A binder for this site on the HNH endonuclease from Aeromicrobium had to deal with a chemically mixed surface. Helices presented glutamates and arginines right beside small and hydrophobic side chains, with a strand and several loops close by. The problem was to cover the nonpolar patches while leaving nearby charged and polar groups with partners or with water.

The target sequence: MSTTSRFSEETRAVILARAGYCCELCGRSSRIWSGWSVHHRRPARMGGDRRPETRGAANGVLLCGSGVDGCHGWIESHPAEARGKGLILRRDEIPAEVVVELKRGAVLLDDRGGFELAA

The starting binder, a 120-residue nanobody: EVQLAESGGGLVEPGGSLRLSCAASGRIFGDIIMGWGRQAPGKQRELVATITSGGSTYYVDSVKGRFTISRDNAKNTVYLQMNSLKPEDTAVYYCNAYYLVSNGRPKLSWGQGTQVTVSS

Every structure and binding effect here was computed, and none of these proteins was made or assayed. Residues are numbered sequentially along each chain, without an antibody numbering scheme.

In the starting model, the nanobody's CDR1 and CDR2 met the target's Glu9 and Glu10, while CDR3 and framework residues lay against its Leu16, Tyr21 and Trp36. Each variant was built from, and compared with, the best design so far, called the template. Mutations always refer to the binder.

The first variant changed tyrosine 98 to phenylalanine in CDR3, which was predicted to weaken binding. The tyrosine had rested against the target's Arg12 and Leu16. Phenylalanine retains the ring and lacks only the hydroxyl, yet the binder could no longer be placed reliably on the target. The original contacts did not explain why.

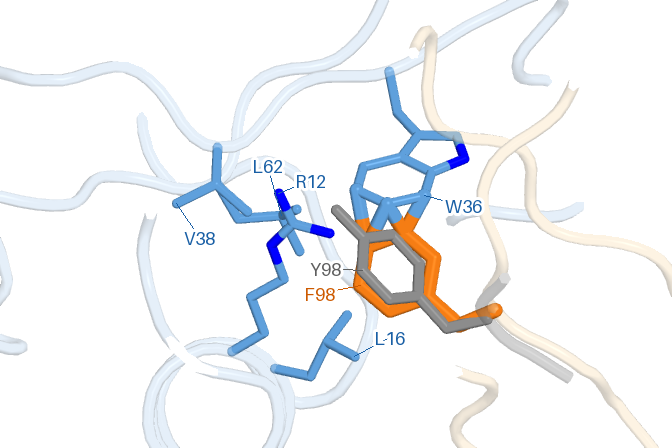
Tyrosine 98 to phenylalanine near Arg12, Leu16 and Leu62, with the old side chain in gray, the new one in orange and target residues in blue. The close-ups each come from a single predicted structure, whose polar contacts are dashed; only those that persist from model to model count as bonds in the text.

Changing aspartate 31 to alanine and leucine 108 to methionine gave a predicted loss. In CDR1, Asp31 had sat close to the like charge of the target's Glu9, while in CDR3, Leu108 had leaned on the target's Ser30 and Trp36. Removing a repulsion can help, but methionine is more flexible than leucine and may have fitted less snugly. The modelled complex was uncertain, and neither mutation could be singled out.

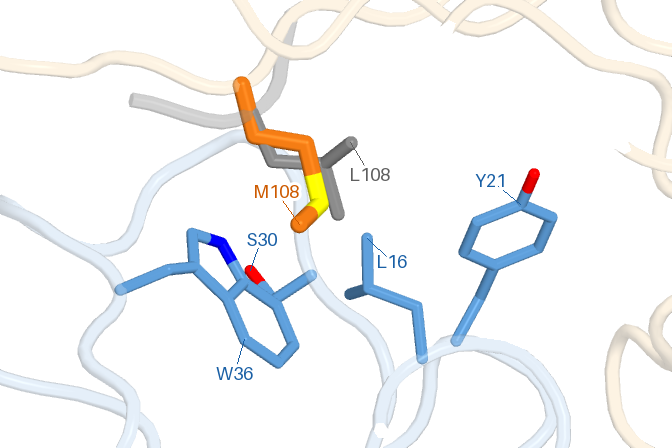
Leucine 108 to methionine beside the target's Leu16, Tyr21, Ser30 and Trp36.

Mutating glycine 35 to lysine, at the end of CDR1, was also predicted to weaken binding. The glycine had only grazed the target's Tyr21, and the variant had no dependable binding geometry. A long, charged side chain may have found too little room near that ring.

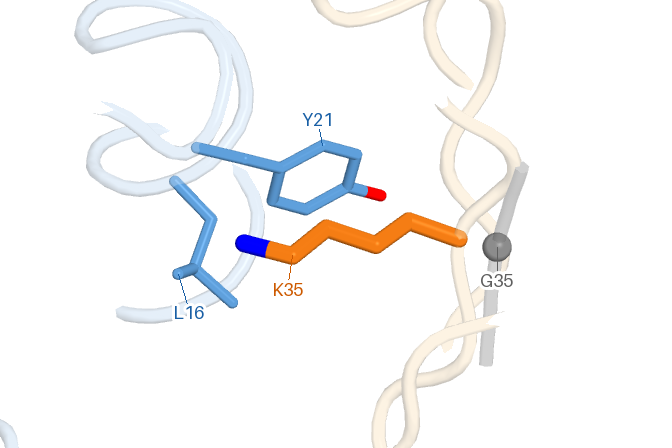
Glycine 35 to lysine, overlaid on the template's pose, near the target's Leu16 and Tyr21.

Next, tyrosine 98 to phenylalanine was combined with proline 106 to valine, for a large predicted gain. Phe98 kept the contacts with the target's Arg12 and Leu16 and added Leu62. Where Pro106 had merely brushed the target strand, Val106 lay against Trp36, Ser37 and Val38 and formed a backbone-to-backbone hydrogen bond with Trp36. The binder's Gly104 made another with Val38, and its Leu100 reached Arg12. In exchange, its Ile33 left Leu16, and its Thr50 and Tyr58 lost hydrogen bonds to Tyr21 and Glu10.

Proline has no backbone NH to donate, whereas valine has one and favors extended conformations, so the mutation probably let CDR3 pair with the strand. Valine was the only difference from the first variant, although whether it needed Phe98 remained unknown. The double mutant became the template.

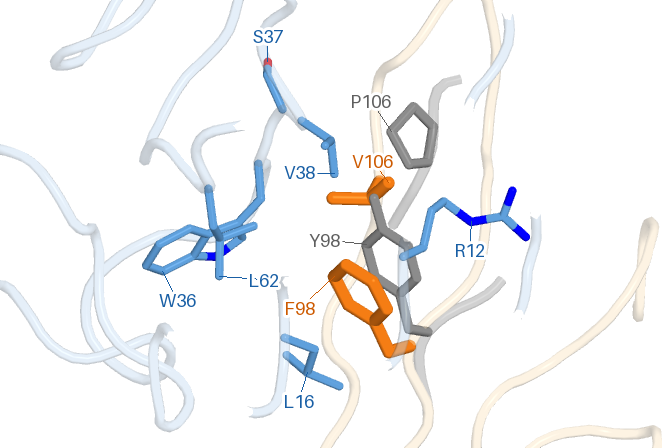
Tyrosine 98 to phenylalanine and proline 106 to valine, with the target's Arg12, Leu16, Trp36, Ser37, Val38 and Leu62.

A large predicted loss followed from aspartate 31 to isoleucine together with lysine 107 to glutamate. Asp31 had still been next to the target's Glu9, and Lys107 in CDR3 had made only a glancing contact with the target's Ser34. The variant put a hydrophobic group beside a carboxylate and reversed a charge in the loop. Either might have been costly, but the model was too uncertain to tell.

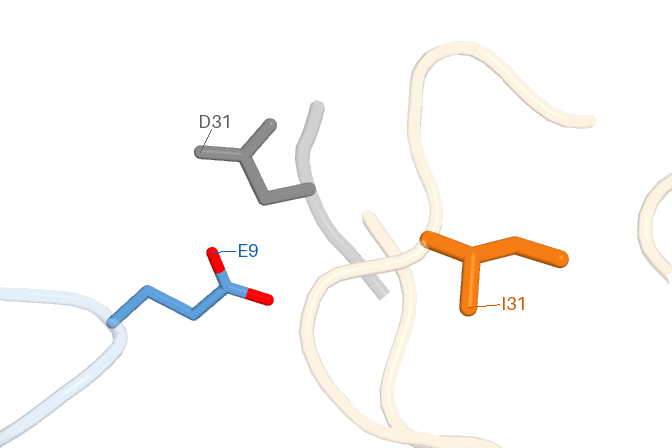
Aspartate 31 to isoleucine, overlaid on the template's pose, beside the target's Glu9.

The pair arginine 105 to leucine and valine 106 to threonine was predicted to weaken binding. Leu105 settled against the target's Ser66, which the arginine had only skimmed. Thr106 preserved the backbone bond to Trp36 but gave up valine's packing along the strand. The binder's Gly104 also lost its bond to Val38, and Phe98 left Arg12. Threonine has a hydroxyl in place of one of valine's methyls, which plausibly suited this nonpolar patch less well, though Leu105 may have contributed.

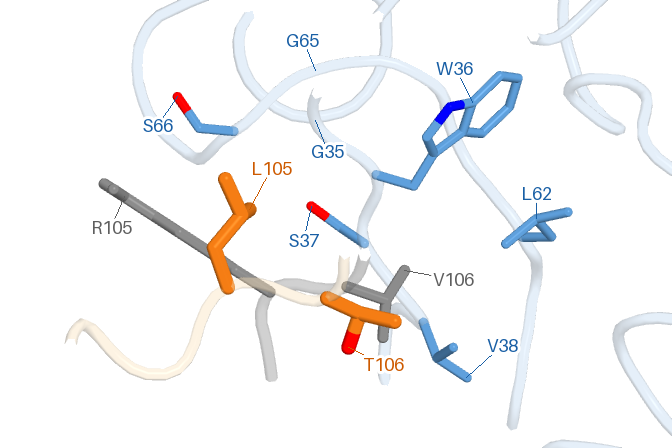
Arginine 105 to leucine and valine 106 to threonine near the target's Trp36, Ser37, Val38 and Ser66.

With asparagine 96 to isoleucine and leucine 108 to tyrosine, binding was predicted to weaken sharply. Asn96 in CDR3 had touched and hydrogen-bonded to the target's Tyr21, and Leu108 had fitted among Tyr21, Ser30 and Trp36. Isoleucine cannot make that side-chain bond, and tyrosine added bulk near the same ring. Crowding was a possible cause, but no trustworthy structure emerged to show it.

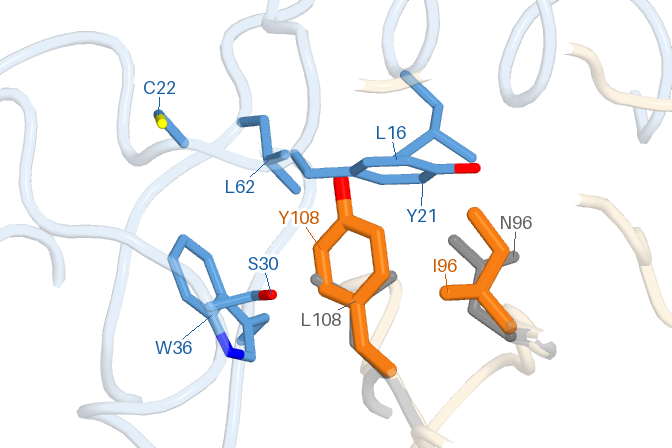
Asparagine 96 to isoleucine and leucine 108 to tyrosine, overlaid on the template's pose, near the target's Tyr21, Ser30 and Trp36.

On its own, phenylalanine 98 to leucine produced a large predicted loss. The ring had spanned the target's Arg12, Leu16 and Leu62, and without it the binder's placement became unclear. Hydrophobicity alone seemed insufficient here, perhaps because leucine lacks the reach and flat face needed to cover two leucines and an arginine at once.

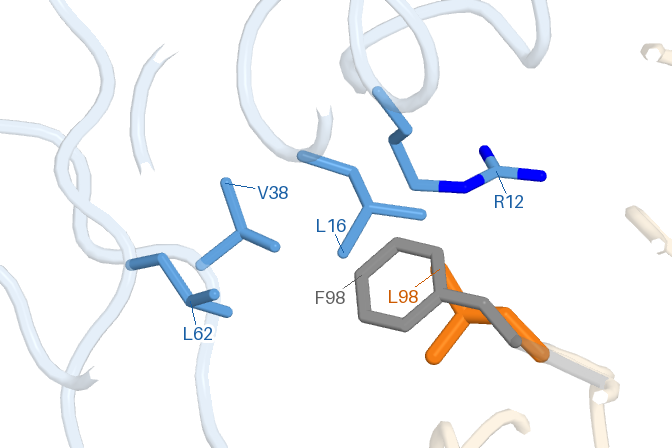
Phenylalanine 98 to leucine, overlaid on the template's pose, among the target's Arg12, Leu16, Val38 and Leu62.

Threonine 52 to tyrosine, made with lysine 107 to alanine, was predicted to weaken binding greatly. In CDR2, Thr52 had nestled against the target's Glu9 and Glu10 and hydrogen-bonded to Glu10, whereas Lys107 had hardly met Ser34. Tyrosine carries its hydroxyl much farther out and may not have fitted so close to the helix. With two mutations and an unresolved binding mode, this remained conjecture.

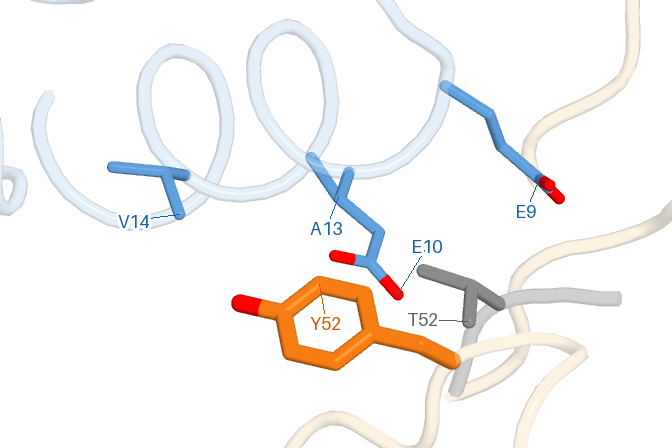
Threonine 52 to tyrosine near the target's Glu9, Glu10, Ala13 and Val14.

Shortening leucine 108 to valine brought a large predicted loss. Leucine had touched the target's Tyr21, Ser30 and Trp36, but valine reached only Trp36. The binder's Phe98 also lost contact with Arg12, and its Val106 with Val38. Removing a single carbon apparently left the space underfilled and loosened the neighboring parts of CDR3.

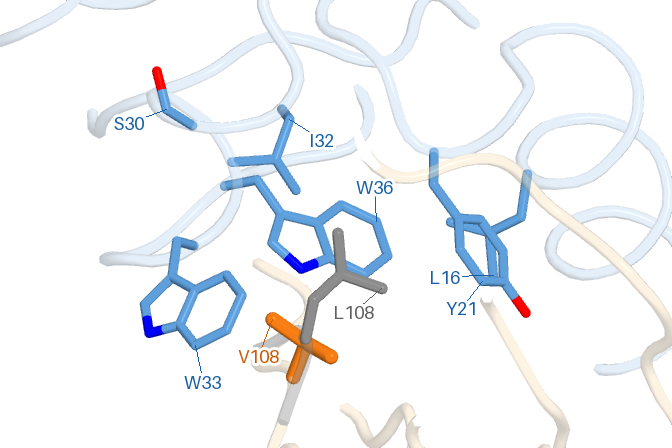
Leucine 108 to valine beside the target's Tyr21, Ser30 and Trp36.

Aspartate 31 to tyrosine and leucine 100 to tyrosine were together predicted to weaken binding substantially. Asp31 had adjoined the target's Glu9, and Leu100 in CDR3 had lain against the target's Arg12. Two added rings may have been too much for this end of the helix, although the variant gave no reliable contacts to inspect.

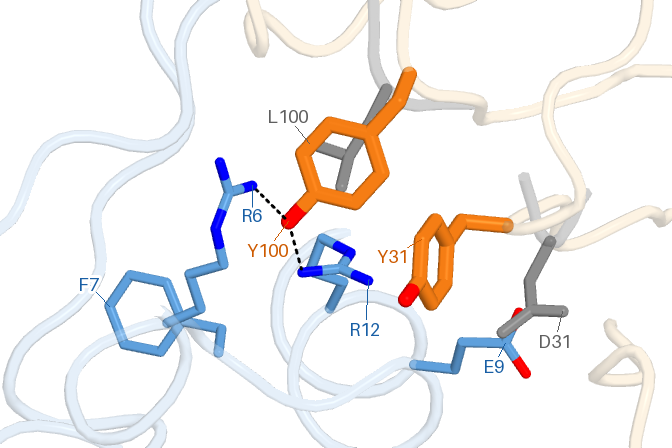
Aspartate 31 to tyrosine and leucine 100 to tyrosine near the target's Arg6, Phe7, Glu9 and Arg12.

Changing arginine 105 to asparagine gave a predicted gain. Both side chains made only marginal contact with the target, arginine near Trp36, Ser37 and Ser66, and asparagine near Trp36, Ser37 and His72. The binder's Lys107 came to rest on Ser34, while its Asn96 lost the hydrogen bond to Tyr21. These shifts did not clearly explain the result, though asparagine, which is common in turns, may have suited the loop's shape. This variant became the template.

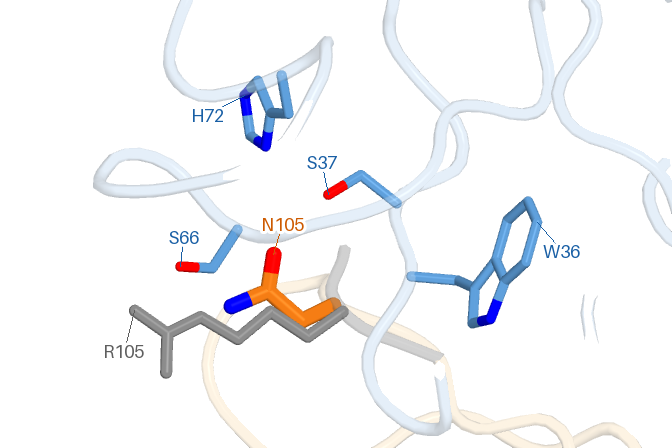
Arginine 105 to asparagine near the target's Trp36, Ser37, Ser66 and His72.

Combining lysine 107 to asparagine with leucine 108 to tyrosine led to a large predicted loss. Asn107 only brushed the target's Ser34 and Trp36, where lysine had packed against Ser34. Tyr108 retained leucine's three partners and added the target's Leu16. The binder's Leu47 gained Ala17 and its Asn96 regained the bond to Tyr21, but Phe98 lost Arg12. The larger ring may have displaced its neighbors, although the two mutations were not separated. Additional contacts were no guarantee of a better fit.

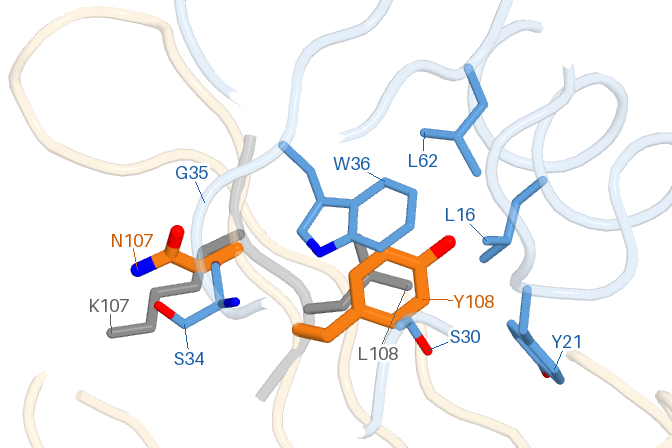
Lysine 107 to asparagine and leucine 108 to tyrosine near the target's Leu16, Tyr21, Ser34 and Trp36.

Mutating glycine 104 to aspartate was predicted to strengthen binding. In the current template, this CDR3 glycine had no persistent target contact. Asp104 packed against the target's Val38, paired with it backbone to backbone, and hydrogen-bonded to both the backbone and side chain of His40. The binder's Leu100 also reached Arg6 and its Asn103 bonded to the backbone of Met1, while Lys107 lost its packing on Ser34. Aspartate offers hydrogen-bond acceptors and is less flexible than glycine, so it probably anchored the loop's tip. The mutation was carried into the template.

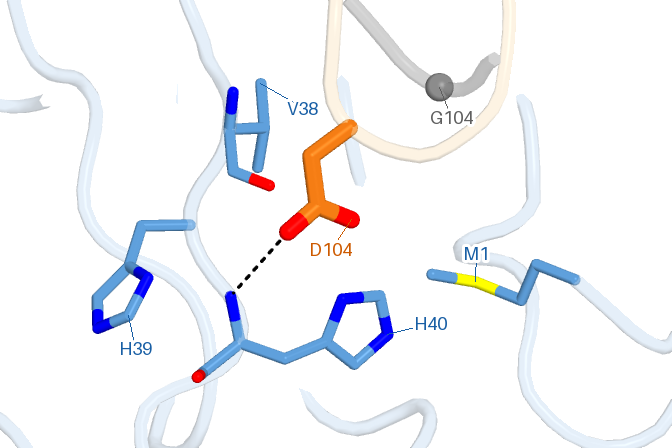
Glycine 104 to aspartate beside the target's Met1, Val38, His39 and His40.

Binding was predicted to weaken markedly with asparagine 105 to aspartate plus leucine 108 to lysine. Asn105 had sat at the fringe of the interface, while Leu108 had packed against the target's Ser30 and Trp36. The variant placed a second negative charge next to the binder's Asp104 and a positive charge in a largely nonpolar niche. Both were plausible penalties, and no convincing complex was obtained.

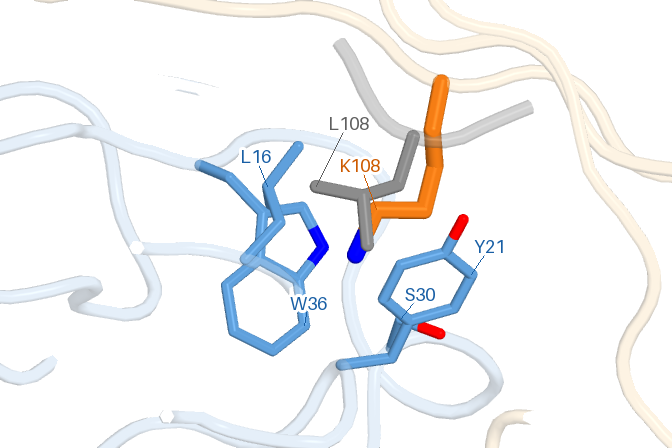
Leucine 108 to lysine among the target's Leu16, Tyr21, Ser30 and Trp36.

Replacing asparagine 96 with leucine gave a predicted loss. Both residues packed against the target's Tyr21, so the contacts offered little explanation. A polar amide may simply have been a better neighbor for the tyrosine's hydroxyl, even without a steady hydrogen bond.

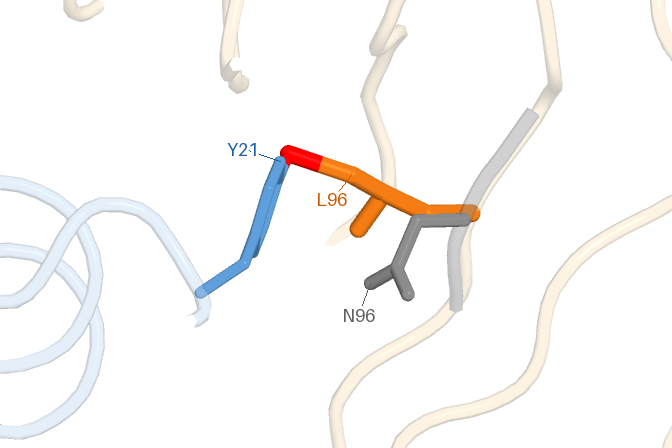
Asparagine 96 to leucine beside the target's Tyr21.

The best design overall carried four CDR3 mutations: tyrosine 98 to phenylalanine, glycine 104 to aspartate, arginine 105 to asparagine and proline 106 to valine. Its interface was modelled with confidence, and it represented a large predicted gain over the starting nanobody.

Its sequence: EVQLAESGGGLVEPGGSLRLSCAASGRIFGDIIMGWGRQAPGKQRELVATITSGGSTYYVDSVKGRFTISRDNAKNTVYLQMNSLKPEDTAVYYCNAFYLVSNDNVKLSWGQGTQVTVSS

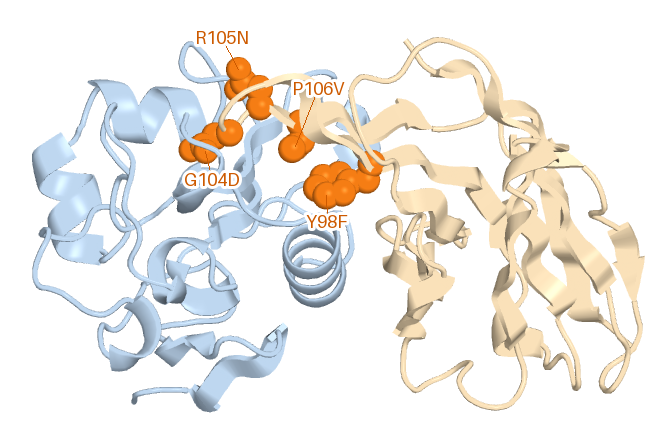
The final complex, with the target in pale blue, the binder in pale orange and the mutated side chains as orange spheres.

Taken together, the predictions favored a CDR3 that paired with the target strand from Trp36 to His40. Valine at binder position 106 supplied backbone bonding and nonpolar packing, aspartate at 104 engaged His40, and asparagine was preferred to arginine between them. Beside the strand, the models favored an aromatic ring at 98 over the target's Arg12, Leu16 and Leu62, leucine at 108 against Ser30 and Trp36, and asparagine at 96 against Tyr21. The binder's Thr52, Ser53 and Ser56 offered small hydroxyl-bearing side chains to Glu9 and Glu10.

The predictions argued against lysine at binder position 35, leucine at 96 or 98, valine at 108, and proline at 106 alongside Phe98. Every other replacement of Leu108, and every replacement of Asp31, Thr52, Leu100 or Lys107, also accompanied a predicted loss, but always with a second mutation, so those warnings were less certain. Even the like charges of the binder's Asp31 and the target's Glu9 remained side by side in the best model.